# Side-chain replacements in a minibinder against a CopC family protein

The target was a copper resistance CopC family protein from Alphaproteobacteria.

Target sequence: MFNRLVPIAAIVTLATVSAAQAHTQLVSANPAPNSTVATAPGVYVLTFNERVLPRFVTLEVTGPGGAALHVADITVDPQNPARISAPVHGGGQPGVYRVAWTAAGSDMHRMSGSYTFTVRP

Starting minibinder sequence: SDEEWIFEKFEKIFEEDPEKALRIAALILDGNEEEFEKLKEKYKKLGSKGFIKALLKLFKNDEEKREEMKELISYALEKFEEKEEEEEEQ

Backbone model:
Amino acid sequence: MFNRLVPIAAIVTLATVSAAQAHTQLVSANPAPNSTVATAPGVYVLTFNERVLPRFVTLEVTGPGGAALHVADITVDPQNPARISAPVHGGGQPGVYRVAWTAAGSDMHRMSGSYTFTVRP
Amino acid sequence: SDEEWIFEKFEKIFEEDPEKALRIAALILDGNEEEFEKLKEKYKKLGSKGFIKALLKLFKNDEEKREEMKELISYALEKFEEKEEEEEEQ
Repeated sequence: MFNRLVPIAAIVTLATVSAAQAHTQLVSANPAPNSTVATAPGVYVLTFNERVLPRFVTLEVTGPGGAALHVADITVDPQNPARISAPVHGGGQPGVYRVAWTAAGSDMHRMSGSYTFTVRP
Repeated sequence: SDEEWIFEKFEKIFEEDPEKALRIAALILDGNEEEFEKLKEKYKKLGSKGFIKALLKLFKNDEEKREEMKELISYALEKFEEKEEEEEEQ
């Protein structure tokens, strides 16, 4: 059941684009998308293209072999409400990590995305 | 009261942009795109006043949800004001 479709659904990023809508998008992160780092930080930082609604931000981190990492309370930077931080525990294993996020911004439309990074000591 | 404030302001959002108002409701209900489509149908049946009353009744004893409503409504109203200012300056 889980293995029937291996869709990289995130590839369908241009499904619908309305002329007037500004969708919430990830601009940058630490650890950065598609990067290789010697060690993962204890606190992940994601920055979006606009202010995000704190109550509607989610973050899931999956480590090598599919292990779910513990993501603690997500906070929004009060001096930059486009930036969120979350403590993440358990990121010591070498390998590929996947970060999946959801967020909502000015159009109240919940957006989602994902990216990977690699830990190679 | 919080309920009076929410009703008045949420109705303004329905007047300006019904789709955005329904998106706010979907966020409050932690709903996906399928739930959003169902909310459209409820809006067609109830109208804005009936829809808002039903939503407030659903969370009558949930102060945290009322705070979420106020937060979303405030953000939406703020964006409407910014758009109006930009249009007037052009």

All structures and effects on binding were computed predictions, and none was measured.

## Binder helices 2 and 5 against the target loops

In the first trial, glutamate in place of binder Lys20 seemed to hurt predicted binding severely. The lysine, on helix 2, had hydrogen-bonded to the backbone of target Ser106 and rested against Met108, whereas the variant could not be placed reliably. A negative charge may have been unwelcome near target Asp107. The starting design remained the incumbent, the best design so far.

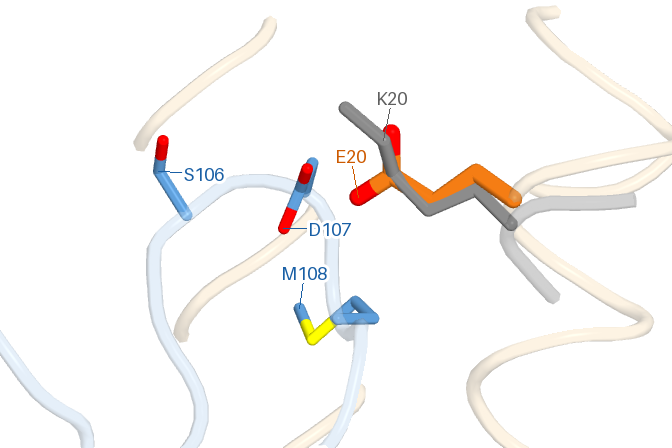
Glutamate in place of binder Lys20 near target Ser106, Asp107 and Met108, with the old side chain gray, the new one orange and target residues blue. Dashes in these pictures mark polar contacts in a single prediction; a bond that most other predictions lack is treated as absent in the text.

Given glutamine in place of Glu78, on helix 5, the binder was predicted to bind about as before. A salt bridge to target Arg51 dwindled to a glancing contact, and binder Tyr75 lost its hydrogen bond to that residue's backbone. Neither interaction appeared essential, but the replacement was not kept.

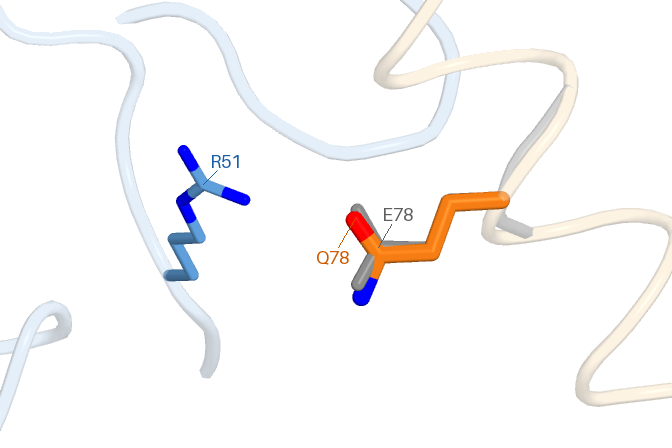
Glutamine in place of binder Glu78 beside target Arg51, with the old binder laid onto the new pose.

With glutamate in place of binder Leu72, the target was expected to be bound far worse than by the incumbent. The leucine had packed against target Leu53 and Phe56, and the variant had no dependable binding mode. Burying a carboxylate against these nonpolar side chains was probably costly.

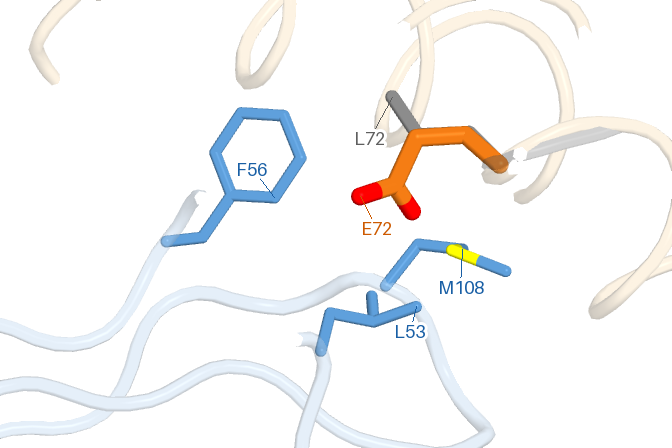
Glutamate in place of binder Leu72, laid onto the earlier pose near target Leu53, Phe56 and Met108.

Relative to the incumbent, tyrosine in place of Arg23 made the design a much poorer binder in the prediction. The arginine had lain along target Met108 and His109; with tyrosine, the arrangement of the complex became uncertain. A rigid ring may have fitted badly where a flexible chain could adapt.

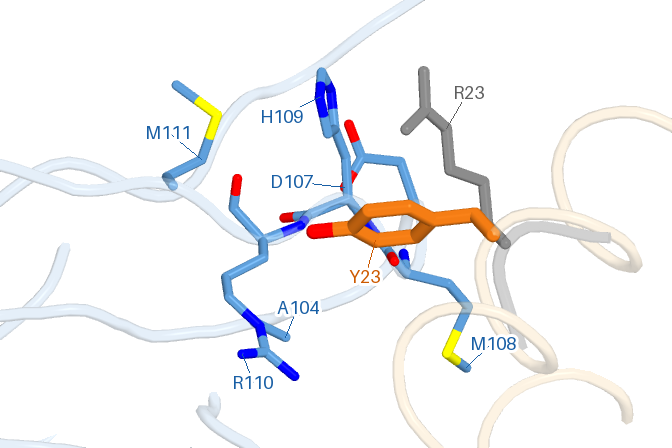
Tyrosine in place of binder Arg23, laid onto the earlier pose near target Asp107, Met108, His109 and Arg110.

A binder with glutamine in place of Arg23 and isoleucine in place of Glu78 was predicted to bind worse than the incumbent. The original residues had supplied packing against target Met108 and His109 and the salt bridge to Arg51. No trustworthy contacts emerged for their successors, and the decline could not be assigned to either alone.

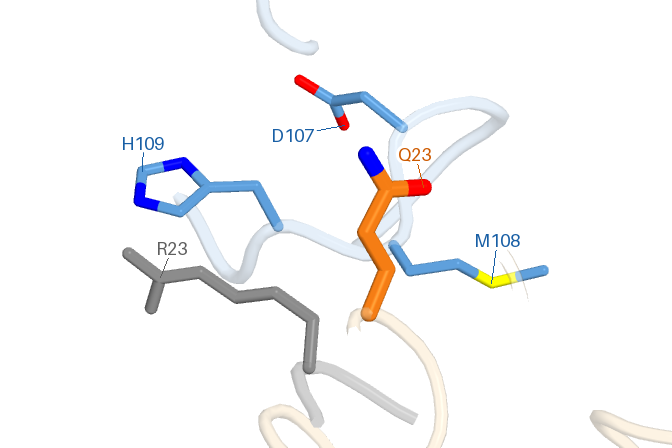
Glutamine in place of binder Arg23 near target Asp107, Met108 and His109.

## The surface around target Leu53 and Phe56

Leucine in place of Ile28 and phenylalanine in place of Tyr75, both in the binder's contacting helices, had a roughly neutral influence on modelled binding. Position 28 made no persistent contact before or after. Lacking the hydroxyl, Phe75 lost the hydrogen bond to the target Arg51 backbone; it also left Ser106 but still met Arg51, Leu53, Gly105 and Met108. A new hydrogen bond from the backbone of binder Gly31 to target Arg110 may have compensated. The incumbent stood.

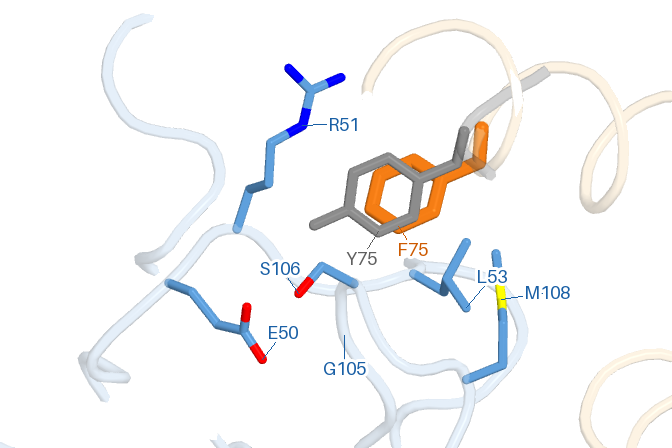
Phenylalanine in place of binder Tyr75 among target Arg51, Leu53, Gly105, Ser106 and Met108.

Alanine in place of binder Leu72, together with valine in place of Tyr75, seemed to help predicted binding greatly. Ala72 kept contact with target Phe56 but not Leu53, while Val75 packed against Arg51, Leu53 and Met108 without the tyrosine's hydrogen bond. On helix 2, binder Arg23 gained a hydrogen bond to target His109, the Leu27 backbone gained one to target Arg110, and Ile28 reached target Phe56. Smaller side chains on helix 5 plausibly let helix 2 settle closer, although their separate shares were unknown. Both replacements were carried forward.

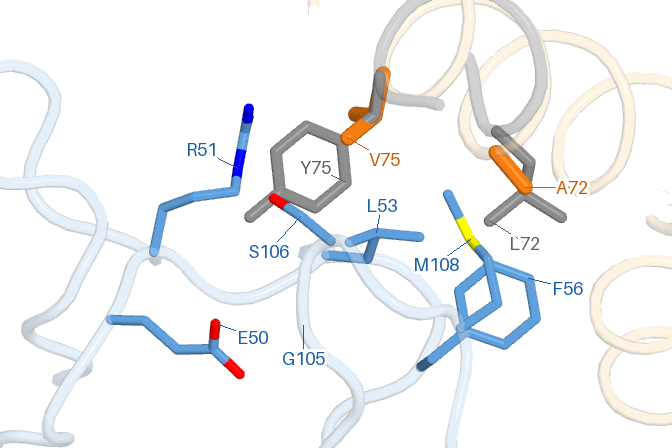
Alanine and valine in place of binder Leu72 and Tyr75 near target Arg51, Leu53, Phe56 and Met108.

Carrying valine in place of Leu27 and lysine in place of Ala76, the binder was computed to bind much less readily than the new incumbent. Val27 retained target Phe56, Met108 and Arg110 but no longer reached Ala104. Where Ala76 had only grazed target Met108, lysine packed against it and hydrogen-bonded to the Ser106 backbone. Binder Asp30 gained packing against target Arg110, but binder Lys65 brought a like charge close to that arginine, and contacts were lost at binder Ile24, Glu68 and Glu78. These scattered changes suggested an unfavorable shift of the whole interface.

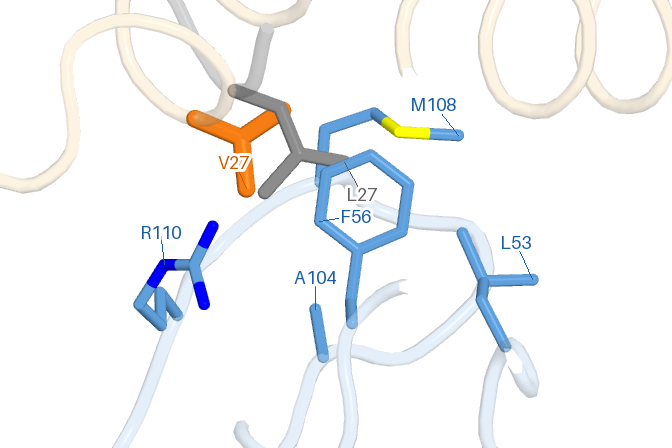
Valine in place of binder Leu27 among target Leu53, Phe56, Ala104, Met108 and Arg110.

Following the introduction of methionine in place of both binder Glu64 and Ala72, the target was predicted to be held far less well than by the incumbent. Glu64 had formed a salt bridge with target Arg55, and Ala72 had touched Phe56. The variant docked in no convincing way, which could have reflected the lost charge, renewed bulk at position 72, or both.

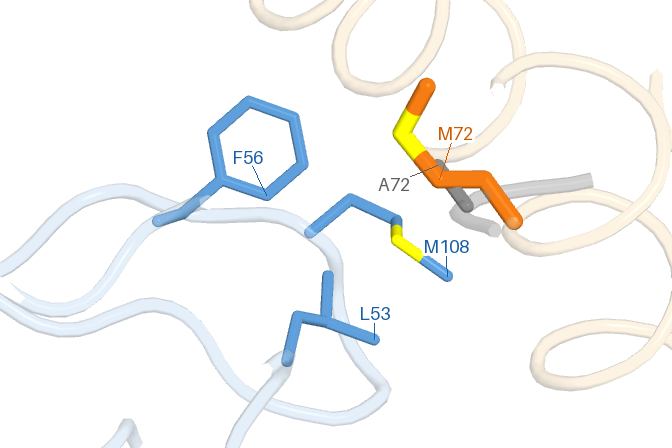
Methionine in place of binder Ala72 near target Leu53, Phe56 and Met108.

Compared with the incumbent, threonine in place of Arg23 and tryptophan in place of Glu71 made a far poorer predicted binder, whose position on the target was unresolved. Arg23 had engaged target Met108 and His109. Glu71 had lain against target Leu53, Pro54 and Arg55, bonding to both the backbone and the charged group of Arg55. Tryptophan could not supply that salt bridge, though the trial did not isolate its effect.

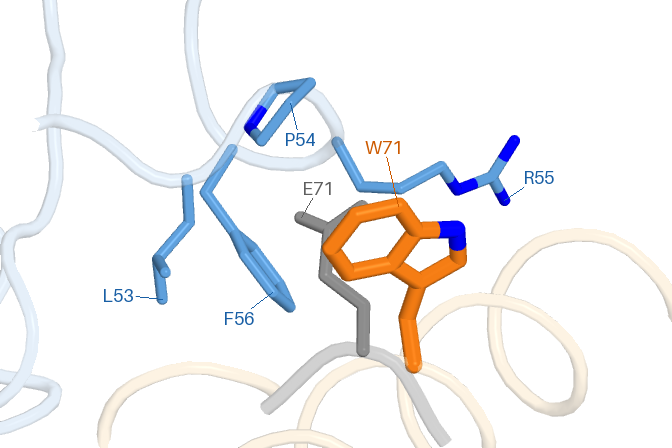
Tryptophan in place of binder Glu71 beside target Leu53, Pro54, Arg55 and Phe56.

## Target Met108 and its surroundings

With leucine in place of Lys20, the binder probably bound better than the incumbent, according to the prediction. The lysine had by now only brushed target Ser106 and Met108. Leucine packed against Asp107 and Met108, and binder Arg23 gained a hydrogen bond to the target Asp107 backbone. A nonpolar side chain apparently covered this edge of the methionine more effectively, and Leu20 joined the incumbent.

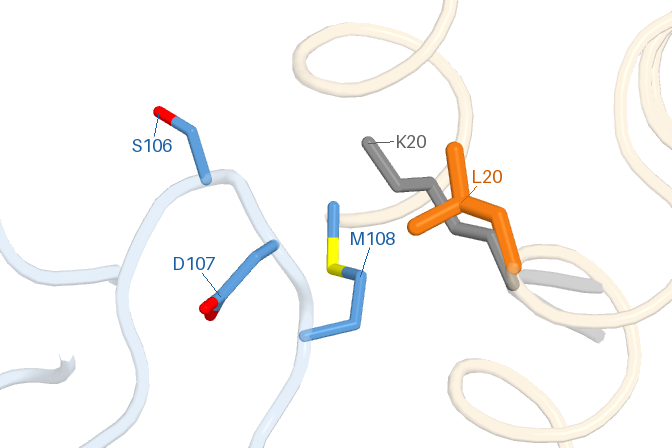
Leucine in place of binder Lys20 near target Ser106, Asp107 and Met108, with the old binder laid onto the new pose.

Glutamate in place of Ala72, within the binder's contact face, strongly disfavored computed binding. The alanine had sat against target Phe56 and Met108, and the variant yielded no reliable complex. Glutamate had now fared badly in place of both leucine and alanine, which suggested that this hydrophobic site could not accommodate its charge.

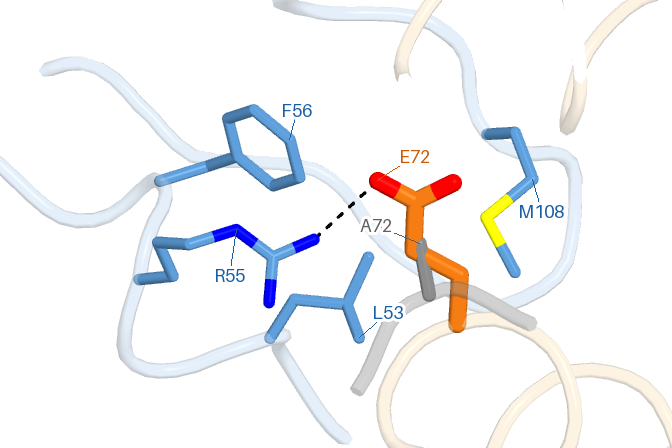
Glutamate in place of binder Ala72 near target Leu53, Arg55, Phe56 and Met108.

Glutamate in place of binder Arg23, combined with phenylalanine in place of Ala72, appeared to do great harm to predicted binding. Arg23 had contacted target Asp107, Met108 and His109, and Ala72 had met Phe56 and Met108; the new contacts were too uncertain to read. Repulsion from Asp107 and crowding by the added ring were both plausible causes.

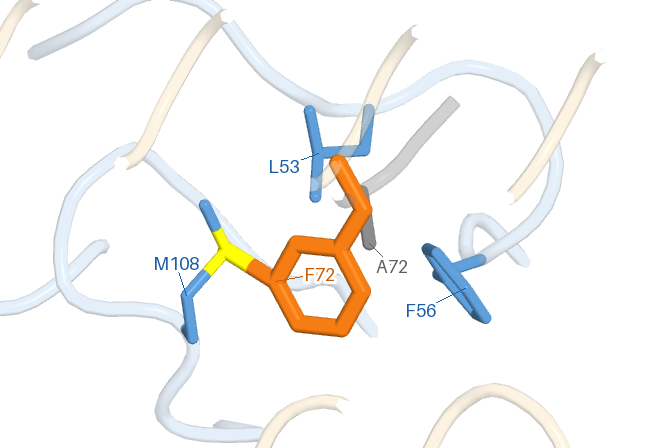
Phenylalanine in place of binder Ala72 near target Leu53, Phe56 and Met108.

Bearing glutamate in place of Leu20 and phenylalanine in place of Leu27, the binder was expected to engage the target far less readily. Glu20 gave up the packing against target Asp107 and Met108. Phe27 kept the leucine's partners and added target Leu53, and binder Asp30 leaned on target Arg110, but binder Arg23, Glu68 and Ala72 lost packing against target Met108, Arg55 and Phe56, respectively. The ring may have propped the surfaces apart, although glutamate at position 20 had already been damaging on its own.

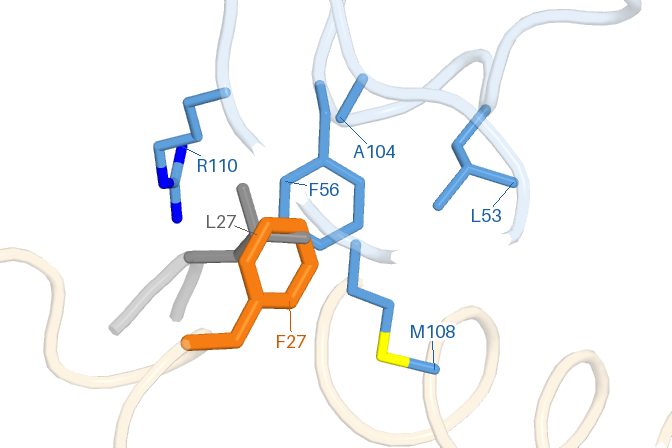
Phenylalanine in place of binder Leu27 among target Leu53, Phe56, Ala104, Met108 and Arg110.

With isoleucine in place of binder Leu20 and glutamine in place of Glu71, the target was predicted to be bound about as well as by the incumbent. Ile20 still met target Asp107, but neither it nor binder Ala72 packed against Met108 any longer. Gln71 lost target Leu53 and the Arg55 salt bridge while preserving the backbone hydrogen bond and packing against Pro54 and Arg55. The charge at position 71 thus seemed dispensable in this pairing, which was not adopted.

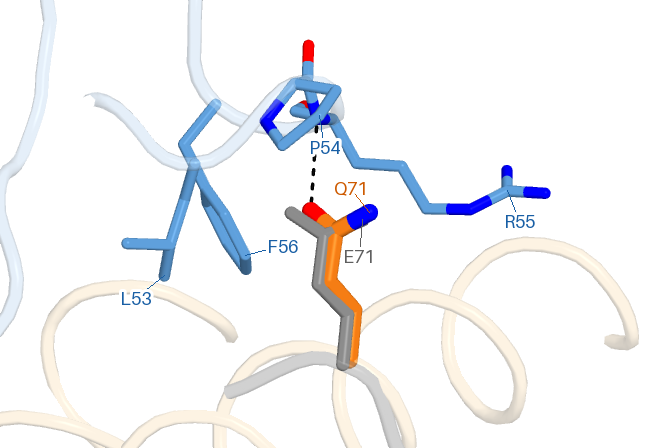
Glutamine in place of binder Glu71 beside target Leu53, Pro54, Arg55 and Phe56.

Against the incumbent, glutamine in place of Leu20 made the design a poorer modelled binder. It traded packing against target Asp107 and Met108 for a hydrogen bond to the Ser106 backbone, and binder Arg23 lost its bond to target Asp107. Nonpolar contact appeared to be worth more here than the new polar one.

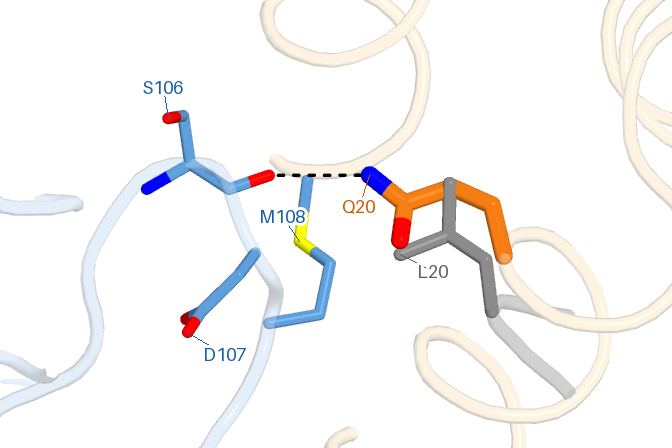
Glutamine in place of binder Leu20 near target Ser106, Asp107 and Met108.

A binder with alanine in place of Arg23 and asparagine in place of Ala26 was predicted to bind better than the incumbent. Ala23 only skimmed target Asp107 and Met108, where arginine had hydrogen-bonded to the Asp107 backbone and packed against Met108 and His109. Position 26 had no lasting contact in either form, and binder Ala72 lost touch with target Phe56. The contacts did not explain the gain. Both replacements entered the incumbent.

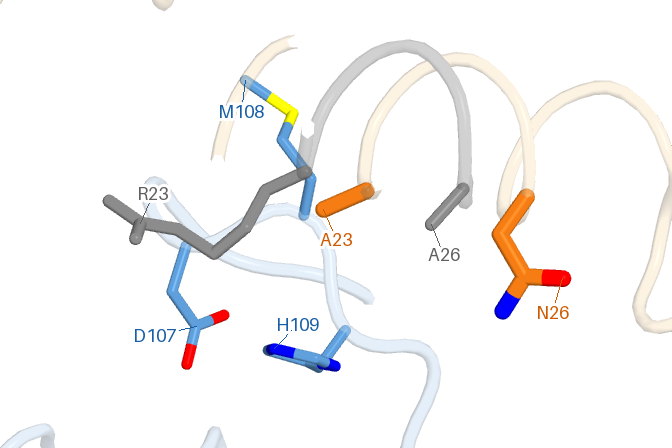
Alanine and asparagine in place of binder Arg23 and Ala26, with target Asp107, Met108 and His109.

## Target Arg55 and the binder's periphery

Aspartate in place of Glu68 and leucine in place of Glu71, on the binding face of helix 5, disfavored predicted binding. Asp68 stayed against target Phe56 and exchanged packing on Arg55 for a salt bridge. Leu71 touched target Pro54, Arg55 and Phe56 but lacked the glutamate's hydrogen bond and salt bridge. Binder Glu67 also lost its packing and salt bridge with Arg55, while Glu64 gained a backbone hydrogen bond to it. The rearranged network apparently held this arginine less well.

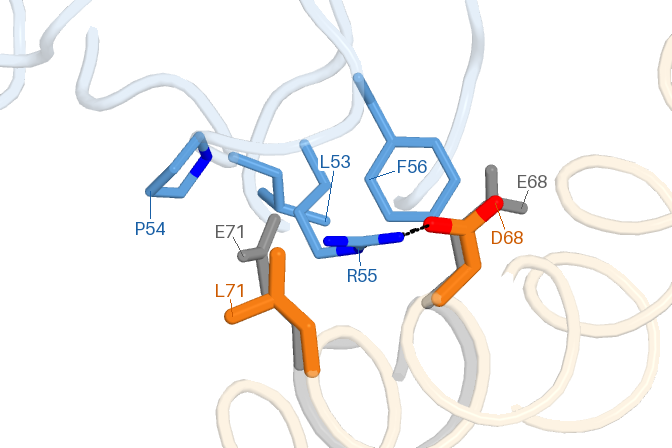
Aspartate and leucine in place of binder Glu68 and Glu71 beside target Leu53, Pro54, Arg55 and Phe56.

Aspartate in place of binder Asn32 and glutamate in place of Lys83 seemed to do essentially nothing to computed binding. These positions, in a loop and on helix 5 respectively, made no stable contact with the target before or after. The added negative charge probably lay too far away to matter, and the incumbent was retained.

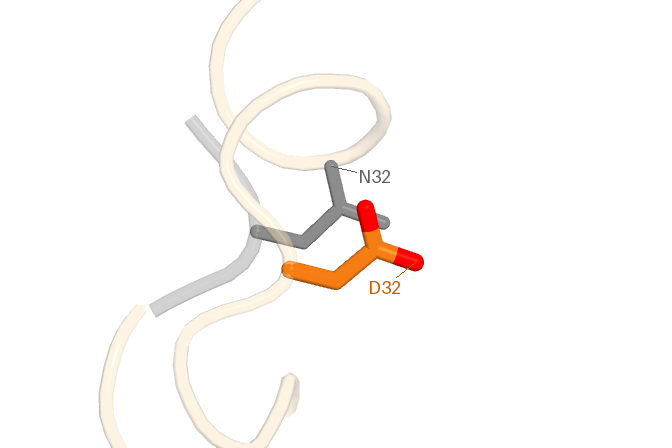
Aspartate in place of binder Asn32, with no target residue close enough to be drawn.

## The interface as a whole

The best design carried Leu20, Ala23, Asn26, Ala72 and Val75. It was predicted to bind far better than the starting design, and its interface was modelled with confidence.

Final sequence: SDEEWIFEKFEKIFEEDPELALAIANLILDGNEEEFEKLKEKYKKLGSKGFIKALLKLFKNDEEKREEMKEAISVALEKFEEKEEEEEEQ

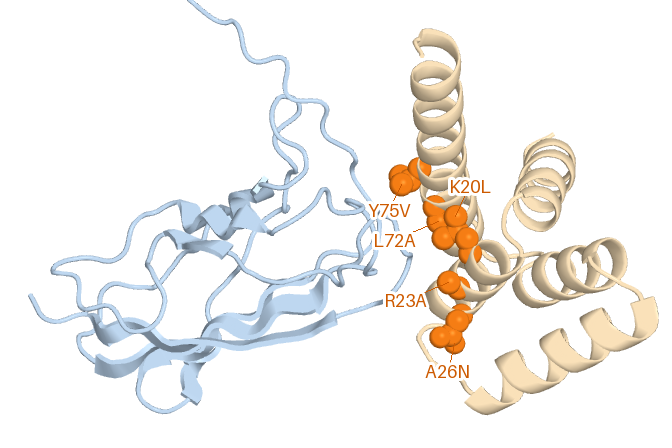
The final complex, with the target pale blue, the binder pale orange and side chains that differ from the start as orange spheres.

The predictions favored a compact aliphatic surface against target Leu53, Phe56 and Met108, supplied by binder Leu20, Ile24, Leu27, Ile28, Ala72 and Val75. The large gain came from reducing positions 72 and 75 together. Position 20 did best with a branched nonpolar side chain, and alanine at 23 was favored when paired with asparagine at 26.

Around this core, acidic binder residues met the target's arginines: Asp30 paired with Arg110, Glu67 and Glu71 with Arg55, and Glu78 with Arg51. Glutamine was tolerated at 78 and, alongside Ile20, at 71, where hydrogen bonding to the Arg55 backbone may have mattered more than charge.

The predictions argued against glutamate at binder positions 20 or 72, glutamine at 20 and tyrosine at 23. Less certainly, because each came with another replacement, they also disfavored methionine or phenylalanine at 72, leucine or tryptophan at 71, and valine or phenylalanine in place of Leu27.